Interviewer: The target is a PqqD family protein from Chloroflexota, possibly a single domain of it: MNNYPIIHPGLTWRLLDGEAVIVSPVTGEIRVLNQVGAEIWQMVANDFTFAQIVSAITKQYGLSAKEAESDLSNFLVDLEDRGLISWQK

The starting nanobody, numbered sequentially along its chain, is: QVKLQESGGGLVQPGESLTLSCAVSVRGFSRYNLGWYRQAPGKQREMVASISSAGTTNYLDSVKGRFTVSRDNTKNTVKLQMNSLKPEDTAIYYCNAGIAFVRDGGEYWGQGTQVTVSS

In silico complex, binder last:
């Protein structure tokens, strides 16, 4: 995938004990990402592409490429639905 | 507002079968990973079976070959076919739905349904 996800520019987030705590600037909703999710979030913050993130989590956690692509896609779509990321083309 | 409702539990004899069903009221159901967990009195909750959004299944070793998990993305349901039931399968069975990588705000549980296998 040539597109890459981008964190919403007005968004507040912090790392706490290896997890990511994210606060929506619009709704005030709080979302907590587990350790793997926090690592993915930091890759997004560093402009990694979808394909680069899949490669990284497949290698580090021994997931099949199919499962990693599916889990990552669903995760990013959920973040996008909540207004926490968008996509750069 | 996500709601999970289990059904199909009951009292059965050893060797009999039950089918558990869970209706999952959530937007984007096909994106969720689904699972069945159980908790017997005095024991920790344990994963019994899972089925990912991609259709990959996993099972607790003691139920492999006896239990089958499936999902229906058109009816927003996950089912657990339980064959050859044993007294040690007696527990409250819980349905679970979640998005990978999220700890808070992306994982949901049902209230549970009792399965009792008489000795």
């Amino acid at each position: 995938m040539n597109n890459y996800p981008i964190i919403h520019p007005g968004l507040t987030w912090r790392l706490l004990d290896g997890e990511a705590v994210i606060v929506s600037p619009v709704t005030g909703e709080i979302r907590v990402l587990n350790q793997v999710g926090a690592e993915i979030w930091q890759m997004v913050a560093n402009d990694f592409t979808f394909a680069q993130i899949v490669s990284a989590i497949t290698k580090q956690y021994g997931l099949s490429a199919k499962e990693a692509e599916s889990d990552l896609s669903n995760f990013l779509v959920d973040l996008e639905d909540r207004g926490l990321i968008s996509w750069q083309k | 507002q996500v709601k999970l409702q289990e059904s199909g539990g009951g009292l059965v004899q050893p060797g009999e079968s039950l089918t558990l069903s869970c209706a999952v009221s959530v937007r984007g159901f096909s994106r969720y990973n689904l699972g069945w967990y159980r908790q017997a009195p005095g024991k920790q909750r344990e994963m019994v079976a899972s089925i990912s959004s991609a259709g990959t299944t996993n099972y607790l070793d003691s139920v492999k070959g006896r239990f089958t998990v499936s999902r229906d993305n058109t009816k927003n349901t996950v089912k657990l076919q339980m064959n050859s039931l044993k007294p040690e399968d007696t527990a409250i069975y819980y349905c679970n739905a979640g998005i990978a990588f999220v700890r808070d705000g992306g994982e949901y549980w049902g209230q549970g349904t009792q399965v009792t296998v008489s000795s």

Designer: Every structure and binding outcome here is a prediction, with no affinity measurement behind it.

Interviewer: What does L to M at position 34, in the binder's CDR1, do?

Designer: Predicted binding is essentially unchanged. Neither side chain keeps a steady contact with the target, so the starting design remains the baseline.

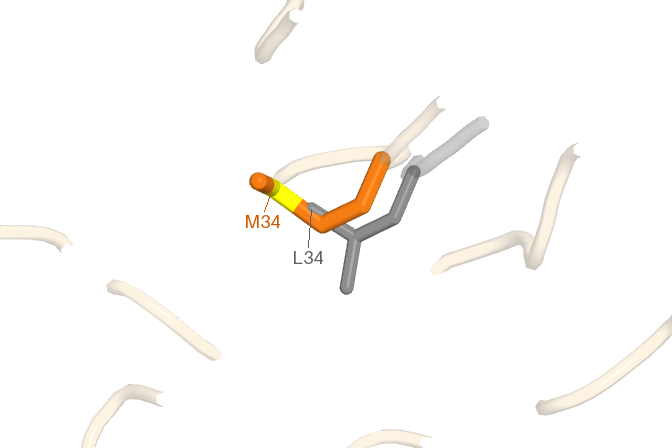
L to M at position 34, with no target residue near enough to draw; close-ups show old side chains in gray, new ones in orange and target residues in blue. In every panel, a dashed line is a polar contact in that particular model; the description keeps to bonds found in a majority of the models.

Interviewer: And F to Y at position 101, in CDR3?

Designer: That mutant comes out level in the prediction. Both rings lie against the target's V36, G37, I40, D71 and F75, and both residues form a backbone hydrogen bond with its N34. The added hydroxyl finds no new partner, and F stays.

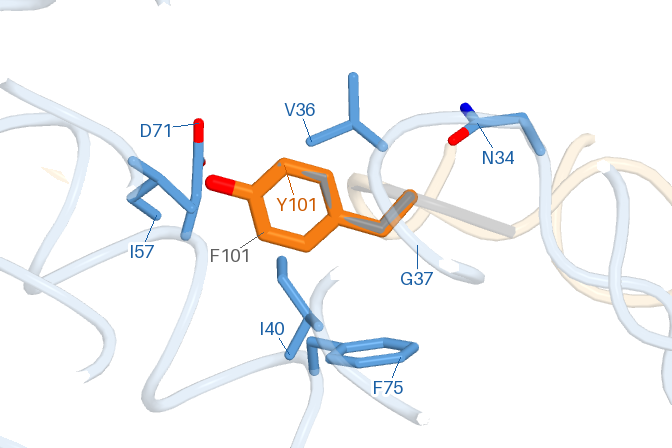
F to Y at position 101, with target N34, V36, G37, I40, D71 and F75.

Interviewer: What about V to L at position 102, next along the loop?

Designer: The modelled interaction gets stronger. Leucine touches the same target residues as valine, R31 and F75, but its extra reach may fill the space between them more snugly. L102 joins the baseline.

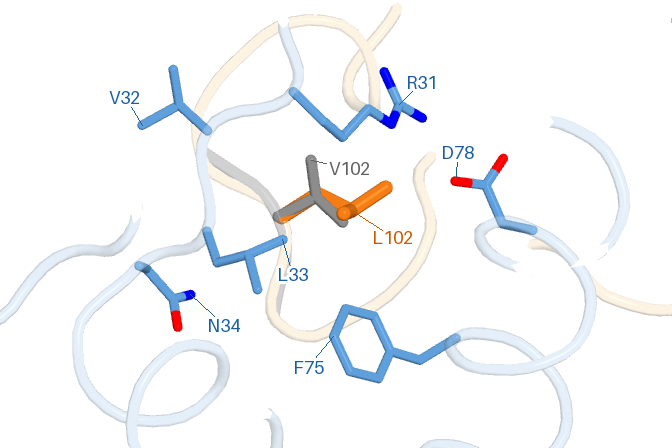
V to L at position 102, near target R31, L33 and F75.

Interviewer: In CDR2, how does S to H at position 52 fare?

Designer: It comes out ahead in the prediction. Serine has no steady contact, whereas histidine reaches a target helix, resting against E67 and D71 and hydrogen bonding to D71. A polar ring that can donate a hydrogen bond plausibly suits this acidic patch. Elsewhere, the binder's F101 gains contact with target I57, and its T56 stops packing against E67. H52 is carried forward.

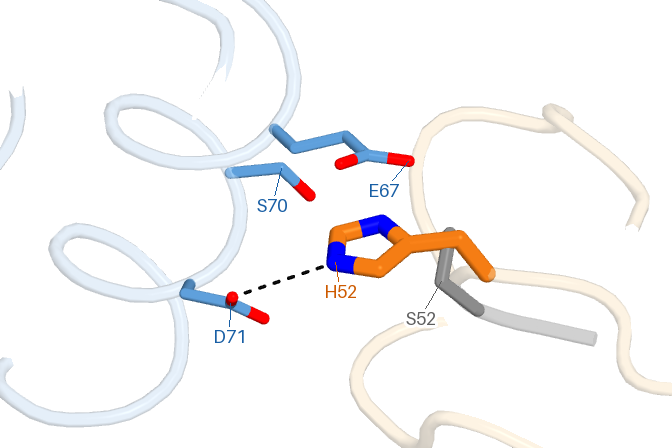
S to H at position 52, with target E67, S70 and D71.

Interviewer: Suppose CDR3 takes A to P at position 100 and R to L at position 103 together.

Designer: Predicted binding is sharply reduced. Proline still touches target D71, as alanine does. Leucine keeps the backbone hydrogen bond to target V32 but gives up arginine's salt bridge with E19. Either that lost charge or proline's constraint on the loop could matter; this mutant alone cannot separate them. Neither swap is kept.

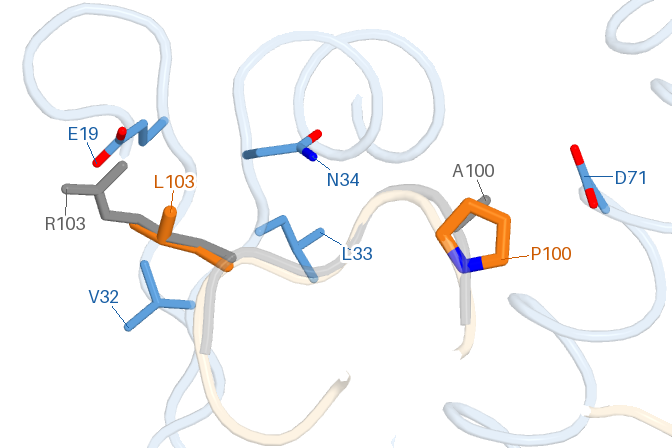
A to P at position 100 and R to L at position 103, with target E19, V32, N34 and D71.

Interviewer: What happens with D to Q at position 104, also in CDR3?

Designer: The mutant falls far behind in the prediction, and its placement on the target becomes uncertain. The aspartate only grazes target R31 and V32, so the contacts don't explain the drop. D104 stays.

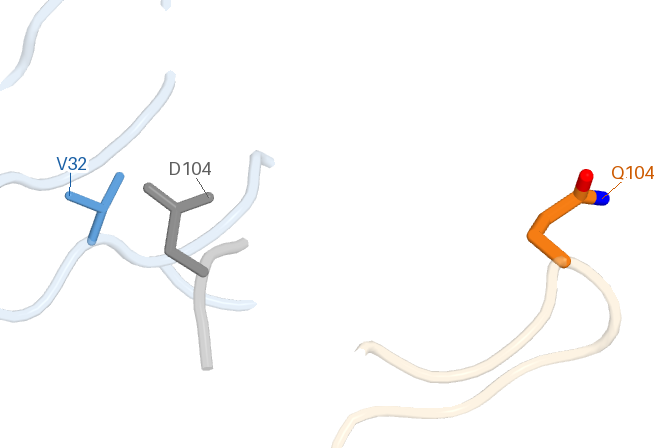
D to Q at position 104, laid onto the baseline's pose beside target V32.

Interviewer: And R to L at position 103 by itself?

Designer: The modelled interaction is about as strong as the baseline's, so arginine stays. Leucine loses the salt bridge with target E19, but keeps the backbone bond to V32 and lies along V32, L33 and N34. The charge therefore looks dispensable, and the earlier pair's loss points toward P100, alone or in combination.

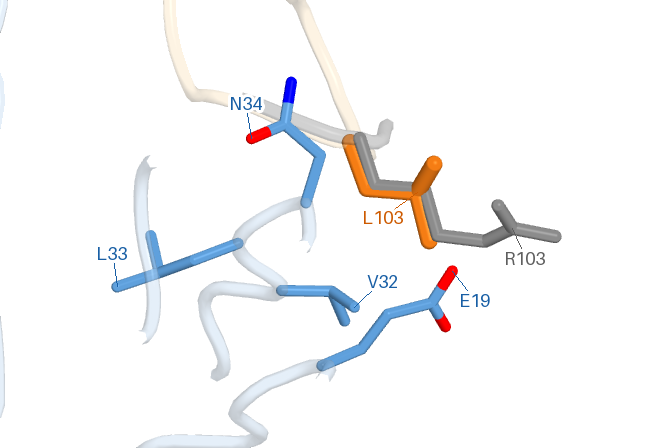
R to L at position 103, with target E19, V32, L33 and N34.

Interviewer: Back in CDR2, what comes of S to I at position 53?

Designer: The modelled interaction gets much weaker. Serine hydrogen bonds to target S70 and N74, while isoleucine merely presses against them, probably crowding polar groups it cannot satisfy. The binder's R31 also loses touch with target V77. Serine is retained.

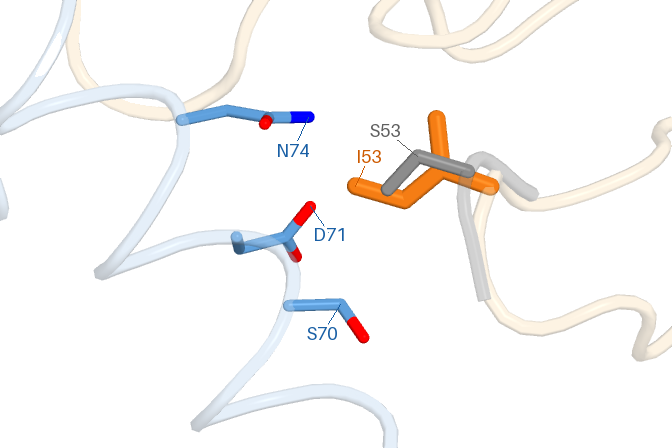
S to I at position 53, with target S70, D71 and N74.

Interviewer: How about L to G at position 102?

Designer: Predicted binding is greatly reduced, and no reliable pose emerges. Glycine removes the side chain that rests on target R31 and F75, and it may loosen the loop too. The baseline keeps leucine.

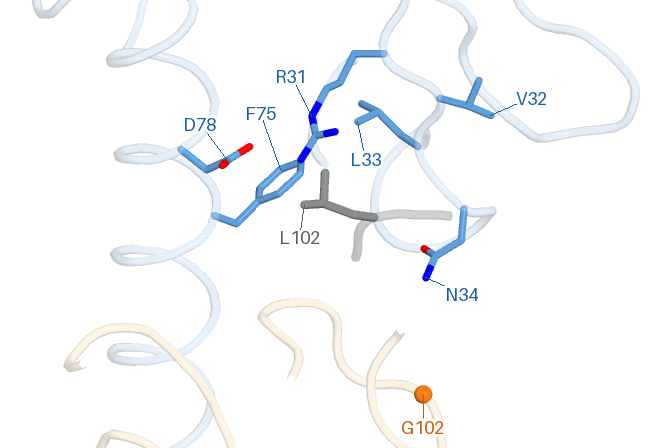
L to G at position 102, laid onto the baseline's pose near target R31 and F75.

Interviewer: Further along CDR3, what does G to D at position 105 do?

Designer: It makes little difference to predicted binding. Glycine only brushes target R31, and aspartate forms a salt bridge with it. The cost of stripping water from the charges may offset that gain. The swap is not adopted.

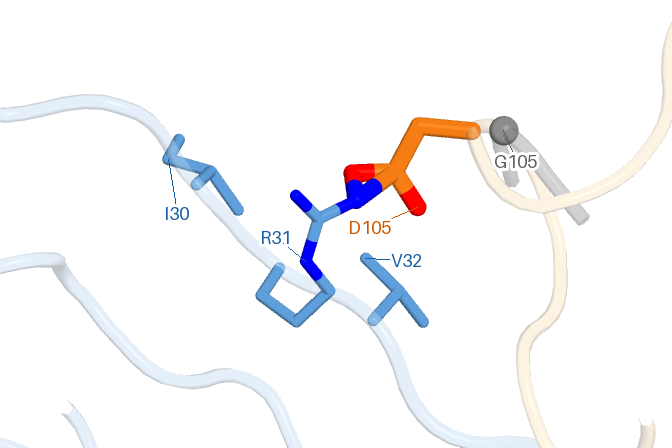
G to D at position 105, with target I30, R31 and V32.

Interviewer: And R to N at position 103?

Designer: This one comes out behind in the prediction. Asparagine keeps the backbone bond to target V32 and replaces the E19 salt bridge with a hydrogen bond. Since leucine manages without the charge, I suspect the short, polar asparagine offers too little nonpolar surface to the target strand. R103 remains.

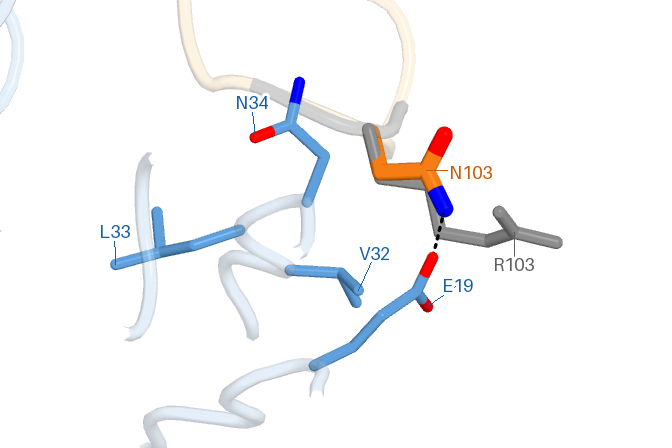
R to N at position 103, with target E19, V32, L33 and N34.

Interviewer: What about Y to F at position 32, in CDR1, with I to F at position 99, in CDR3?

Designer: Predicted binding is improved. Position 32 has no steady target contact before or after. At 99, phenylalanine keeps isoleucine's contacts with target F75 and D78 and also reaches N74, while the binder's F101 loses I57. A broader ring against the helix is a plausible explanation, but neither swap is tested alone. Both enter the baseline.

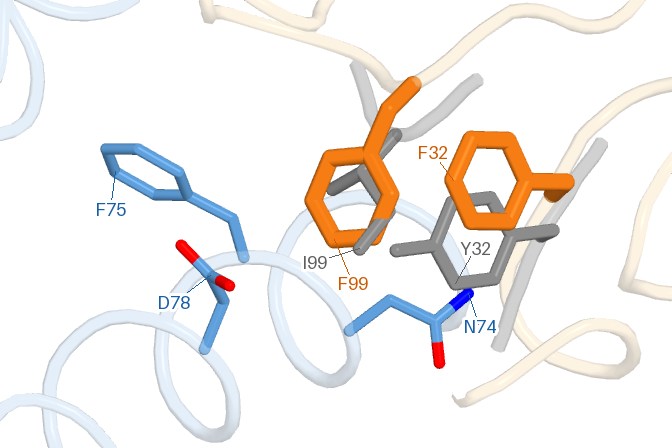
Y to F at position 32 and I to F at position 99, with target N74, F75 and D78.

Interviewer: How does L to Y at position 102 turn out?

Designer: It lands well behind in the prediction. Tyrosine keeps target F75, leaves R31, reaches L33, D78 and L79, and hydrogen bonds to D78. Meanwhile, the binder's F99 loses target F75 and its A54 loses K66. The larger ring may win its new contacts by displacing other parts of the interface. Leucine stays.

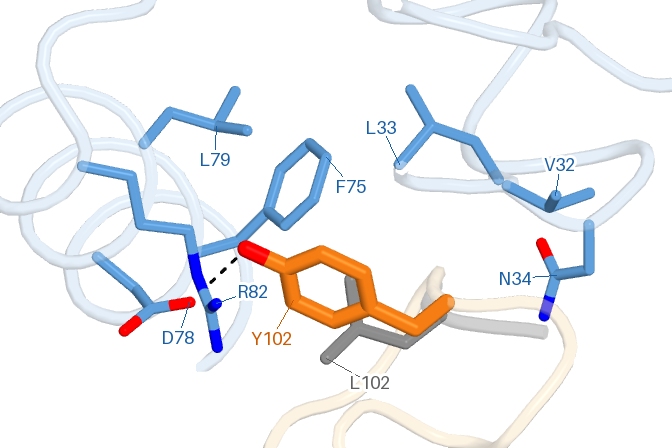
L to Y at position 102, with target L33, F75, D78 and L79.

Interviewer: Take F to M at position 101 with L to P at position 102.

Designer: The modelled interaction weakens severely, with no trustworthy pose. The pair removes the ring lying against target V36, G37 and I40 and the leucine touching R31 and F75. Proline might also distort the loop, but the blame can't be divided. The baseline stands.

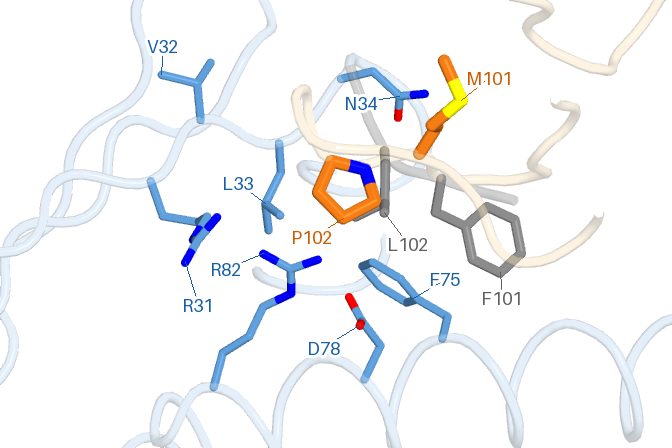
F to M at position 101 and L to P at position 102, with target R31, N34 and F75.

Interviewer: What of N to D at position 33, in CDR1, plus A to V at position 100?

Designer: Predicted binding drops steeply. The binder's N33 hydrogen bonds to target D71, whereas aspartate makes no steady contact and may be repelled by that acid. Valine still touches D71 and gains a backbone hydrogen bond to target N34, but the binder's L102 loses F75. Either swap could be responsible, and both are left out.

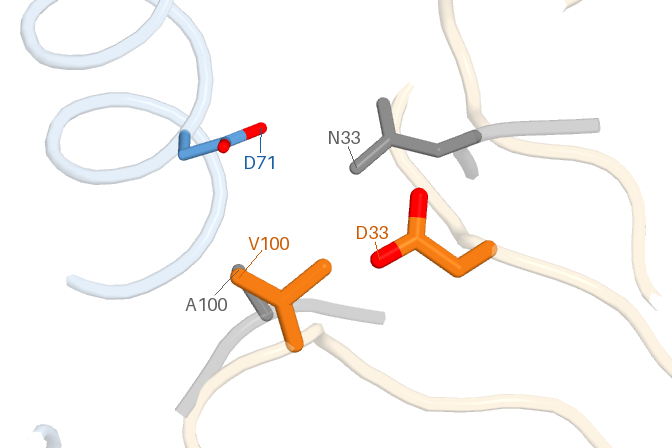
N to D at position 33 and A to V at position 100, beside target D71.

Interviewer: And A to L at position 100 alone?

Designer: It trails the baseline by a wide margin in the prediction. Leucine touches target D71 just as alanine does, yet the binder's N33 loses its hydrogen bond to D71 and its L102 loses F75. There seems to be room only for something small, which also fits the proline and valine mutants. Alanine stays.

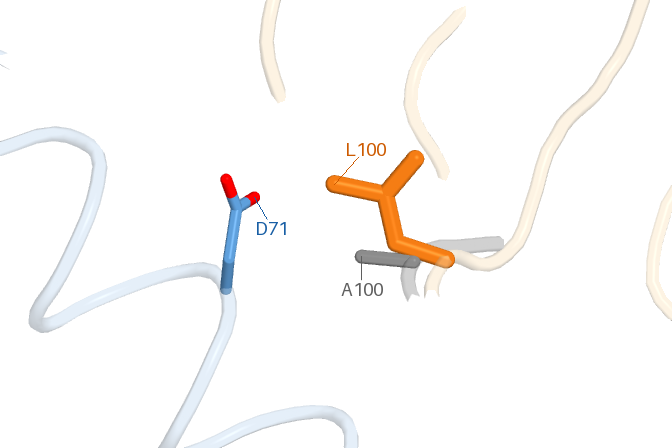
A to L at position 100, beside target D71.

Interviewer: What follows from N to G at position 33 with D to P at position 104?

Designer: The modelled interaction is far weaker, and the pose is uncertain. Glycine cannot supply the side-chain hydrogen bond to target D71, and proline restricts the backbone near target V32. Both are plausible causes, and neither swap is kept.

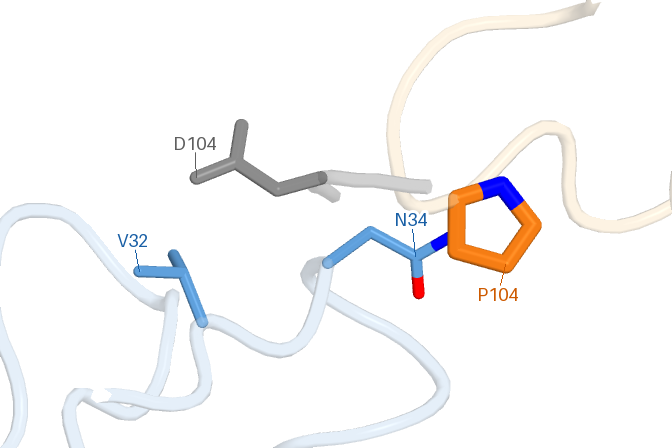
D to P at position 104, laid onto the baseline's pose near target V32 and N34.

Interviewer: How about N to G at position 58, in CDR2, with F to V at position 101?

Designer: Predicted binding is heavily reduced, without a dependable pose. The binder's N58 only skims target E67, whereas F101 is closely surrounded by target residues. I suspect valine is too small to replace the ring, though the pairing leaves that unproven. The baseline is unchanged.

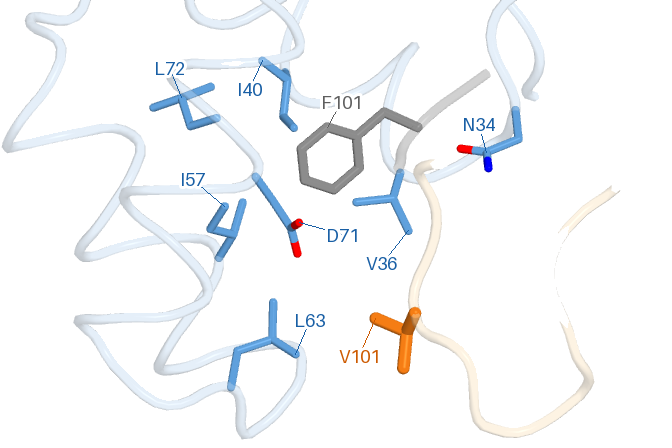
F to V at position 101, laid onto the baseline's pose near target V36, I40 and D71.

Interviewer: And A to V at position 54, in CDR2, with F to L at position 101?

Designer: The mutant comes out far behind in the prediction, again with no clear placement. Valine adds bulk where alanine touches target K66, and leucine lacks phenylalanine's flat face. Every mutant without an aromatic at 101 fares poorly, although each carries a second swap. Neither change is adopted.

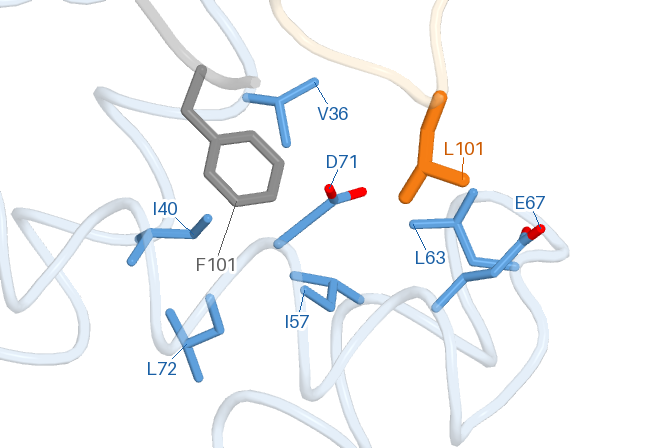
F to L at position 101, laid onto the baseline's pose near target V36, I40 and D71.

Interviewer: Which design is best overall?

Designer: The one carrying F32, H52, F99 and L102. It comes out far ahead of the start in the prediction, with a confidently modelled interface. Its sequence is: QVKLQESGGGLVQPGESLTLSCAVSVRGFSRFNLGWYRQAPGKQREMVASIHSAGTTNYLDSVKGRFTVSRDNTKNTVKLQMNSLKPEDTAIYYCNAGFAFLRDGGEYWGQGTQVTVSS

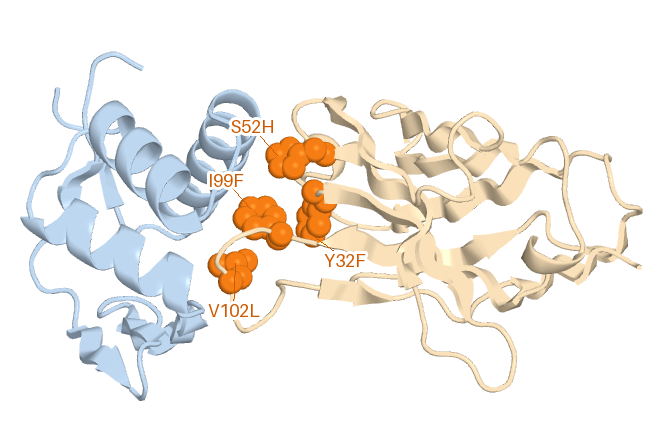
The final complex, with the target in pale blue, the binder in pale orange and side chains that differ from the start as orange spheres.

Interviewer: So what does this target want from a binder?

Designer: The predictions favor a CDR3 that forms backbone hydrogen bonds with target V32 and N34 and sets hydrophobic side chains against the nearby helices. That means an aromatic, F or Y, at 101 and a medium-sized leucine at 102. Phenylalanine at 99 also looks suitable, though its gain is shared with F32. Position 103 takes arginine or leucine more readily than asparagine.

Along the target's polar stretch from E67 to N74, they favor hydrogen-bonding side chains: the binder's N33 and H52 facing D71, and its S53 facing S70 and N74. The binder's R31 adds a salt bridge to target D81, though no mutant tests it.

They disfavor bulk at 100, isoleucine at 53, and glycine or tyrosine at 102. D104 is best left in place despite its light contact, and every mutant with a new CDR3 proline falls behind, though always alongside another swap. An added salt bridge or hydrogen bond does not by itself improve predicted binding, especially when neighboring contacts are lost.